Nanobody variants against a Flavobacterium plasmid stabilization protein

Target, plasmid stabilization protein from Flavobacterium: MVGKIKIIFTPQVIDFLDNLVQILYKEEYFGFIESAEDYVIKIYYVIPDIIKLGIHKKTLQSLKYLGSNYIFYKSNKRTIWYIFFEKKNHNYLITSILNNHCEEAKDL

Starting nanobody, numbered sequentially along the chain: QLQLVESGGGLVQAGGSLRLSCTASGSNYNMGWFRQGPGKEREFVAYILWYNDSTYYADSVKGRFTISRDNAKNTLYLQMNSLKSEDTAVYYCAAAKYRPNSDMVWGKGTRVTVSS

Here is the predicted structure of the unmutated complex.
Amino acid sequence: MVGKIKIIFTPQVIDFLDNLVQILYKEEYFGFIESAEDYVIKIYYVIPDIIKLGIHKKTLQSLKYLGSNYIFYKSNKRTIWYIFFEKKNHNYLITSILNNHCEEAKDL
Amino acid sequence: QLQLVESGGGLVQAGGSLRLSCTASGSNYNMGWFRQGPGKEREFVAYILWYNDSTYYADSVKGRFTISRDNAKNTLYLQMNSLKSEDTAVYYCAAAKYRPNSDMVWGKGTRVTVSS
Repeated sequence: MVGKIKIIFTPQVIDFLDNLVQILYKEEYFGFIESAEDYVIKIYYVIPDIIKLGIHKKTLQSLKYLGSNYIFYKSNKRTIWYIFFEKKNHNYLITSILNNHCEEAKDL
Repeated sequence: QLQLVESGGGLVQAGGSLRLSCTASGSNYNMGWFRQGPGKEREFVAYILWYNDSTYYADSVKGRFTISRDNAKNTLYLQMNSLKSEDTAVYYCAAAKYRPNSDMVWGKGTRVTVSS
């Protein structure tokens, strides 16, 4: 069933990604806002690709409030993004995103 | 239009090794390998992201298979070590554009047979 999935982002996740662009630029991780936008867009675009591989993991019970399942995305050598979602049939609702530097990620 | 050409399949004894290659007619694609064994559905094997070479593996091949790419030659590789009879399958090169919900482009496949 490759390529026939529907991905929906919650407003909270969309807001997080929008705010992340501003944070990355203001904190001078990137010299141009377009570079921060490109970094964040890669997170957004990778989600369907990784979900289509069928390799998601079940979320630890202590973290299920973030979403029942998750995938990971290594954006560079130091940063791993965790993308949480609920799955029903071919529909995926993206409910939370955090990285390995967040307190919540200690047990991931 | 993207074209994918696999090579490197063949007959090998259990415990042996093979290296699969996939030459792409373009760049800027996330790429990977899937396989289909006799009477089974096509399953994920390994995947590599174009922009930073991050890799993903099916649990059944972790530690035995290594995916890599040569960007100068637009060529994807799968080094398969410690081969087992359950690795017998047609192996397909696959690529997807760097965009949500893009369709996978598939090669024609290369057969790997692992004998005991």

All structures and binding effects described here are computed predictions, and none comes from a measurement.

Variant 1. The L49D variant, modelled in complex with the target, is seemingly a weaker binder than the starting design. The mutation replaces a hydrophobic side chain in CDR2 with a charged one. Neither design can be placed reliably on the target, so contacts cannot explain the result. The starting design remains the template, the best design so far and the one that receives the next mutation.

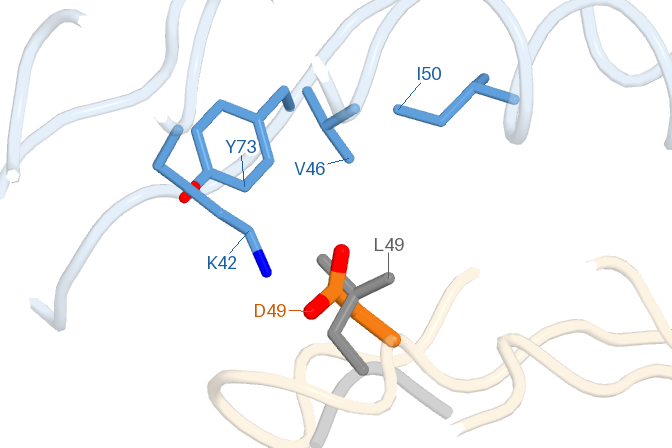
L49D, with the old side chain in gray, the new one in orange, and target residues K42, V46, I50 and Y73 in blue. Each close-up shows one of several predicted models, with close polar atoms joined by dashes; the discussion ignores those that don't recur across predictions.

Variant 2. S54D in the binder is predicted to weaken binding to the target. It puts a negative charge in place of a small CDR2 hydroxyl, but the binding mode is uncertain both before and after, which leaves the cause open. The template is unchanged.

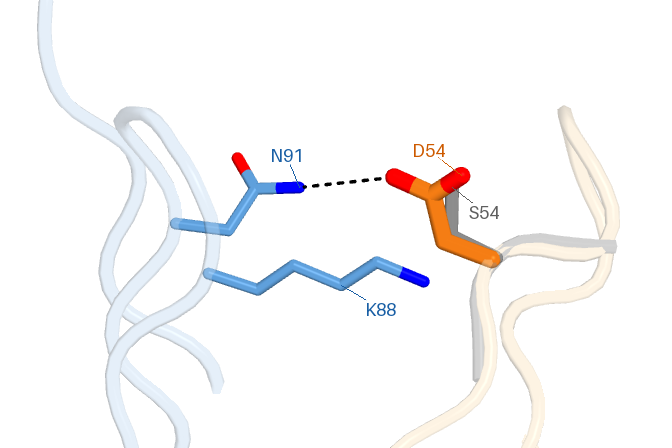
S54D, with the old binder laid onto the new pose and target residues K88 and N91 drawn.

Variant 3. Checked in silico, Y98F looks like an upgrade. The template has no dependable placement, whereas the variant settles with F98, in CDR3, against K42 and Y45 of a target helix. Removing the hydroxyl may suit a spot formed by a lysine's hydrocarbon stem and an aromatic ring, although there are no reliable Y98 contacts to compare. Y98F joins the template.

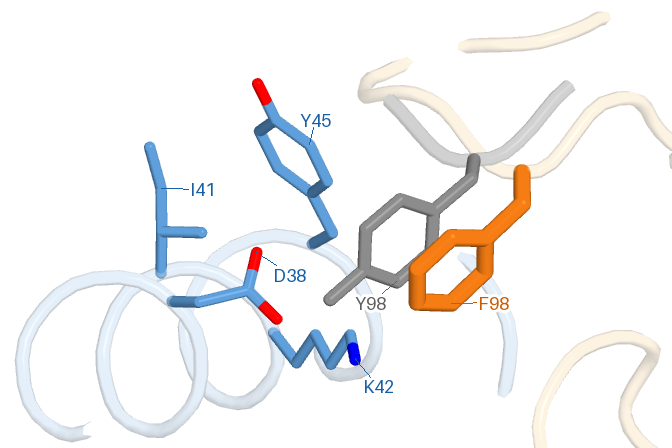
Y98F with target residues D38, I41, K42 and Y45.

Variant 4. S102V is evaluated for its effect on binding, and the prediction is neutral. This CDR3 position hydrogen-bonds to target K52 through its own backbone, and valine keeps that bond, which probably explains why the side chain matters little. The template retains S102.

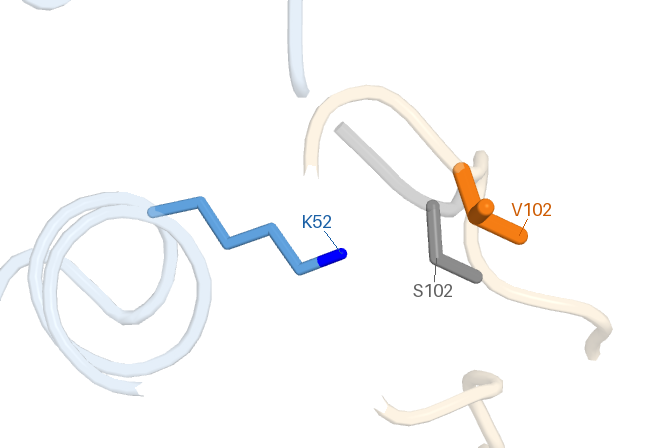
S102V with target residue K52.

Variant 5. Modelled with the target, the D103E variant seems no different as a binder. D103, in CDR3, only grazes target K52, and the longer glutamate finds no lasting partner. The position appears to lie at the margin of the interface, and the mutation is not kept.

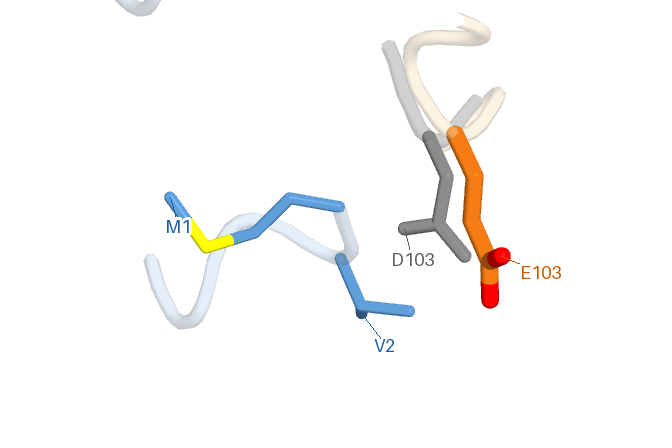
D103E with target residues M1 and V2.

Variant 6. Y51W in the binder is predicted to strengthen binding greatly. The CDR2 tyrosine rests against target K42 and Y73 and hydrogen-bonds to Y73. Tryptophan preserves these interactions and also reaches target V46. Its larger ring system likely fills the space between the target's helix and strand more completely while still offering a hydrogen-bond donor. The template becomes Y51W+Y98F.

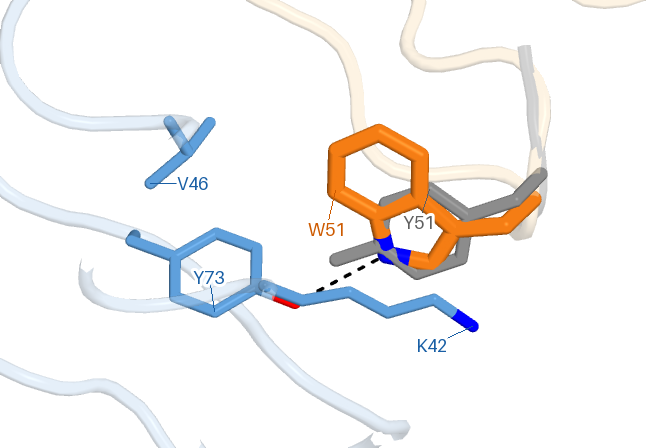
Y51W with target residues K42, V46 and Y73.

Variant 7. In silico, N52S looks like a downgrade. N52, in CDR2, hydrogen-bonds to the backbone of target strand residues K74 and S75. Serine keeps the bond to K74 but merely lies against S75, suggesting that its short hydroxyl side chain cannot bridge the two as the amide does. N52 stays.

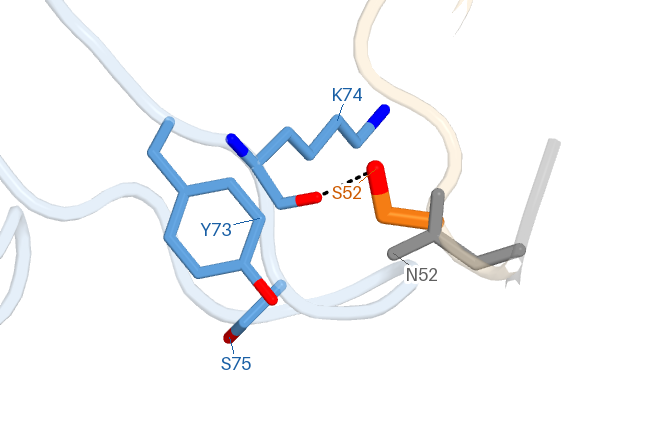
N52S with target residues Y73, K74 and S75.

Variant 8. Y56R is assessed for its effect on binding, and the computed call is strongly unfavorable. Y56, at the far end of CDR2, sits against target I50, I55 and F72 and hydrogen-bonds to the F72 backbone. With arginine, the binder loses its well-defined placement. A flexible, charged side chain is probably a poor substitute for a ring on this hydrophobic patch, and the template keeps Y56.

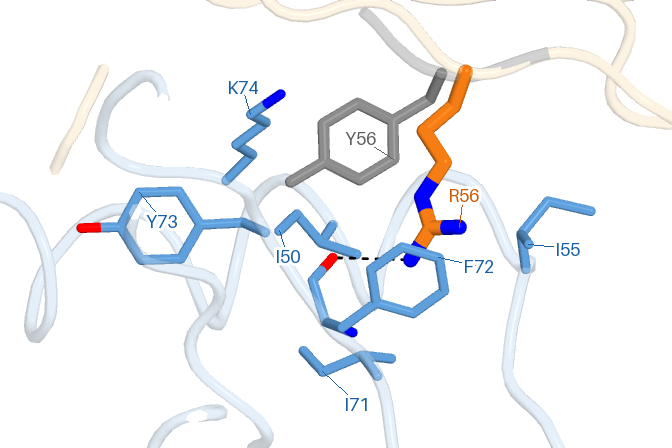
Y56R with target residues I50, I55 and I71 through K74.

Variant 9. The N52H variant, modelled in the complex, is seemingly a much weaker binder. Histidine touches target N76 but makes neither of asparagine's bonds to the backbone of target K74 and S75. Although imidazole can form hydrogen bonds, its size and geometry appear not to match this stretch of strand. The mutation is dropped.

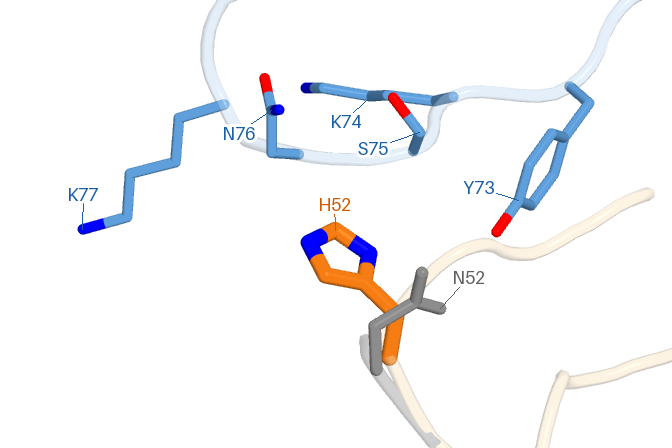
N52H with target residues Y73 through K77.

Variant 10. W51D in the binder is expected to weaken binding sharply. Aspartate still hydrogen-bonds to target Y73, but tryptophan's packing against target K42, V46 and Y73 disappears, and binder Y47 loses contact with target I50. This suggests that the value of position 51 lies mainly in its broad aromatic surface, which a hydrogen bond alone cannot replace. W51 remains in the template.

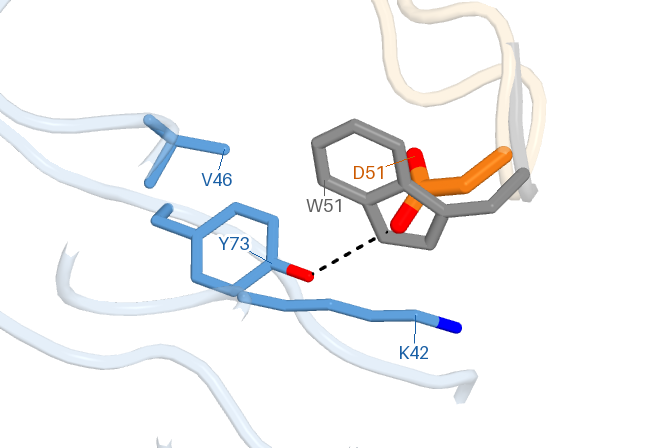
W51D with target residues K42, V46 and Y73.

Variant 11. Checked computationally, N30D looks like a wash. N30, in CDR1, hydrogen-bonds to target D49. Aspartate stays in contact but trades that bond for a close approach of two negative charges, while binder L49 loses touch with target V46. Both changes would ordinarily carry a cost, so the contacts do not explain the neutral result. The template keeps N30.

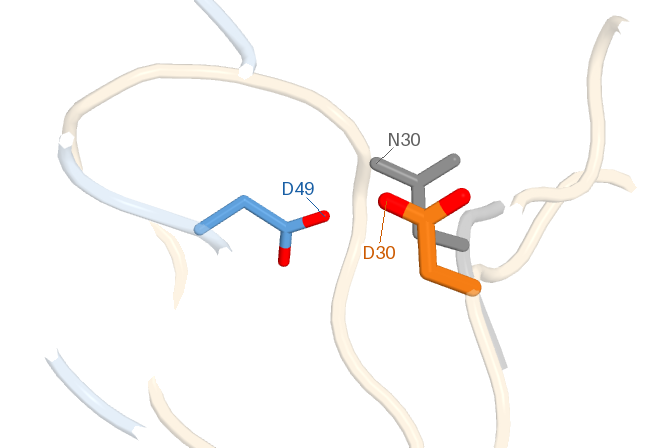
N30D with target residue D49.

Variant 12. Y56V is evaluated for binding, and the prediction is strongly unfavorable. Where tyrosine covers target I50, I55 and F72 and bonds to the F72 backbone, the valine variant has no trustworthy placement. Taken with Y56R, this implies that being hydrophobic is not enough and that the position needs tyrosine's ring, its hydroxyl or both. The template is unchanged.

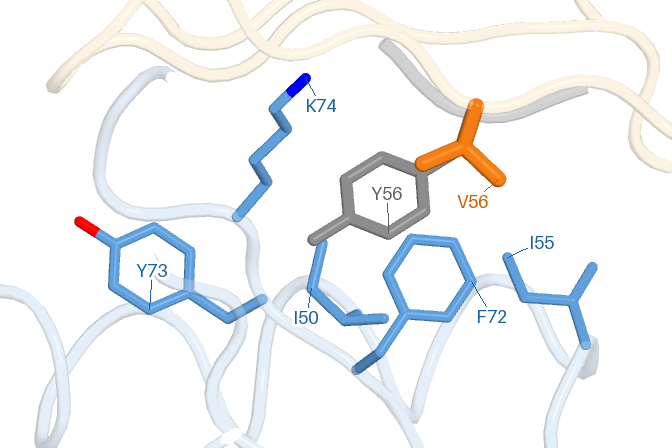
Y56V, with the variant laid onto the earlier design's pose and target residues I50, I55, F72, Y73 and K74 drawn.

Variant 13. The N52D variant, as modelled, appears to be a far weaker binder. The template's bonds to the backbone of target K74 and S75 give way to an uncertain binding mode. Aspartate has nearly the shape of asparagine but is charged and lacks its hydrogen-bond donor, so the neutral amide itself seems to matter. N52 is retained.

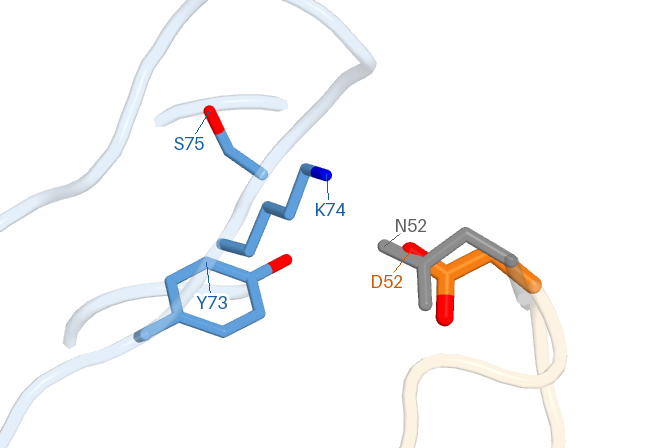
N52D with target residues Y73, K74 and S75.

Variant 14. N52F in the binder greatly weakens predicted binding. Phenylalanine leans on target S75 but cannot make the amide's bonds to the strand backbone. The disturbance also spreads: binder W51 loses its contact with target V46 and its bond to target Y73, and binder Y47 parts from target I50. The bulky ring may push CDR2 out of position. The mutation is not carried forward.

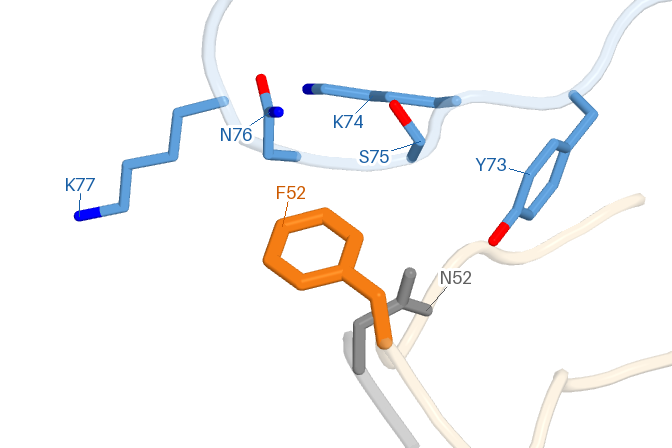
N52F with target residues Y73 through K77.

Variant 15. Tested in silico, N101D looks like neither a gain nor a loss. N101, in CDR3, only brushes target I5, P48 and K52, and aspartate holds no persistent contact. There is apparently little to lose here in this template, and the new charge forms no stable salt bridge with target K52. N101 stays.

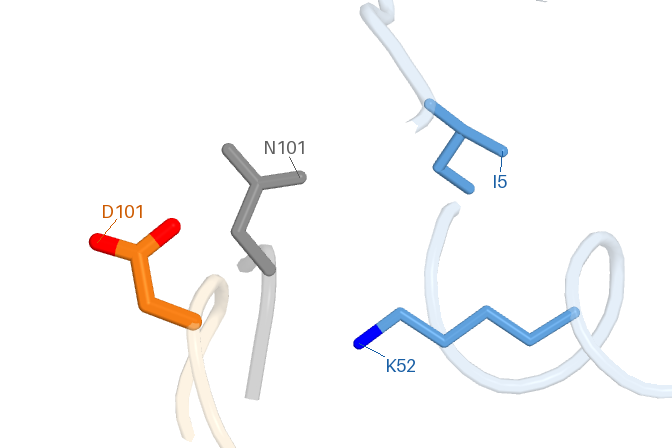
N101D with target residues I5 and K52.

Variant 16. S54D is evaluated on the Y51W+Y98F template, and the predicted effect on binding is strongly unfavorable. Serine hydrogen-bonds to the backbone of target K74, whereas aspartate only rests against that residue. Binder N52 and Y56 also lose their bonds to the backbone of target S75 and F72, respectively, although Y56 gains a contact with target L53. The larger, charged side chain probably upsets the row of hydrogen bonds along the strand. The template keeps S54.

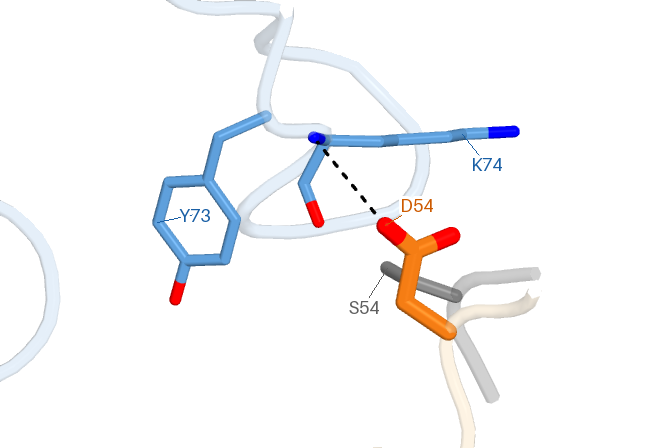
S54D with target residues Y73 and K74.

Variant 17. The P100F variant, modelled in complex with the target, is seemingly a stronger binder. The CDR3 proline contacts only target Y45, while phenylalanine nestles among target strand residues I7 and F9 and helix residues Y44, Y45 and P48. Next door, binder N101 now lies against target P48 and hydrogen-bonds to target K52, and farther away binder Y56 picks up target L53. Filling a hydrophobic pocket is the likely source of the gain, and removing proline's constraint may also let the loop fit more closely. P100F joins the template.

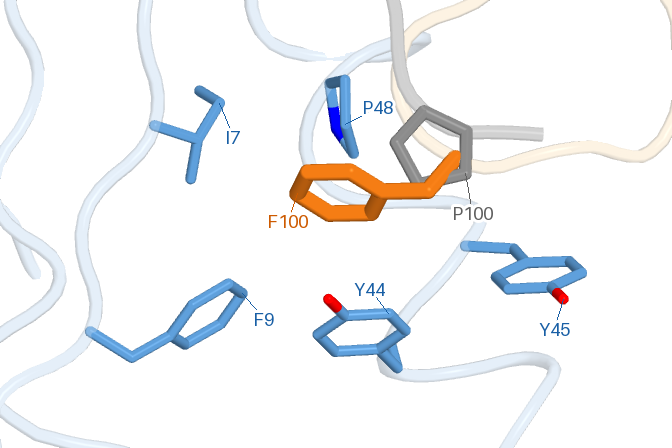
P100F with target residues I7, F9, Y44, Y45 and P48.

The best design of the series is Y51W+Y98F+P100F. It has a confidently modelled interface and is predicted to bind far better than the starting design.

Final sequence: QLQLVESGGGLVQAGGSLRLSCTASGSNYNMGWFRQGPGKEREFVAYILWWNDSTYYADSVKGRFTISRDNAKNTLYLQMNSLKSEDTAVYYCAAAKFRFNSDMVWGKGTRVTVSS

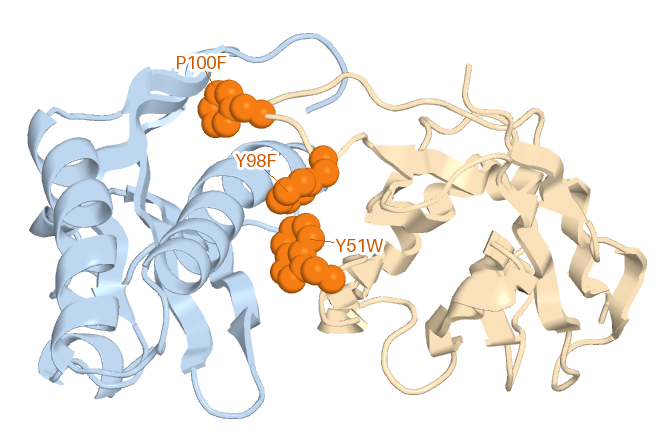
The whole final complex, with the target in pale blue, the binder in pale orange and the side chains changed by Y51W+Y98F+P100F as orange spheres.

Against this target, the predictions favor aromatic side chains on the nonpolar surfaces of the helix and its neighboring strands. Binder W51 spans target K42, V46 and Y73, binder F98 covers target K42 and Y45, and binder F100 occupies the pocket formed by target I7, F9, Y44, Y45 and P48. Position 56 favors tyrosine, which covers target I50, L53, I55 and F72 while bonding to the F72 backbone. Binder F44, Y47 and L49 extend this nonpolar surface in the final model, though the first two are never varied.

Along the target strand at K74 and S75, the predictions favor small, neutral side chains that hydrogen-bond to backbone: asparagine at binder position 52 and serine at 54. Binder positions 30, 101, 102 and 103 each tolerate the one substitution tried, although N101 becomes more involved once F100 is present. The changes to avoid, by these predictions, are aspartate at binder position 49, 51, 52 or 54, a shorter or bulkier side chain at 52, and arginine or valine in place of the tyrosine at 56.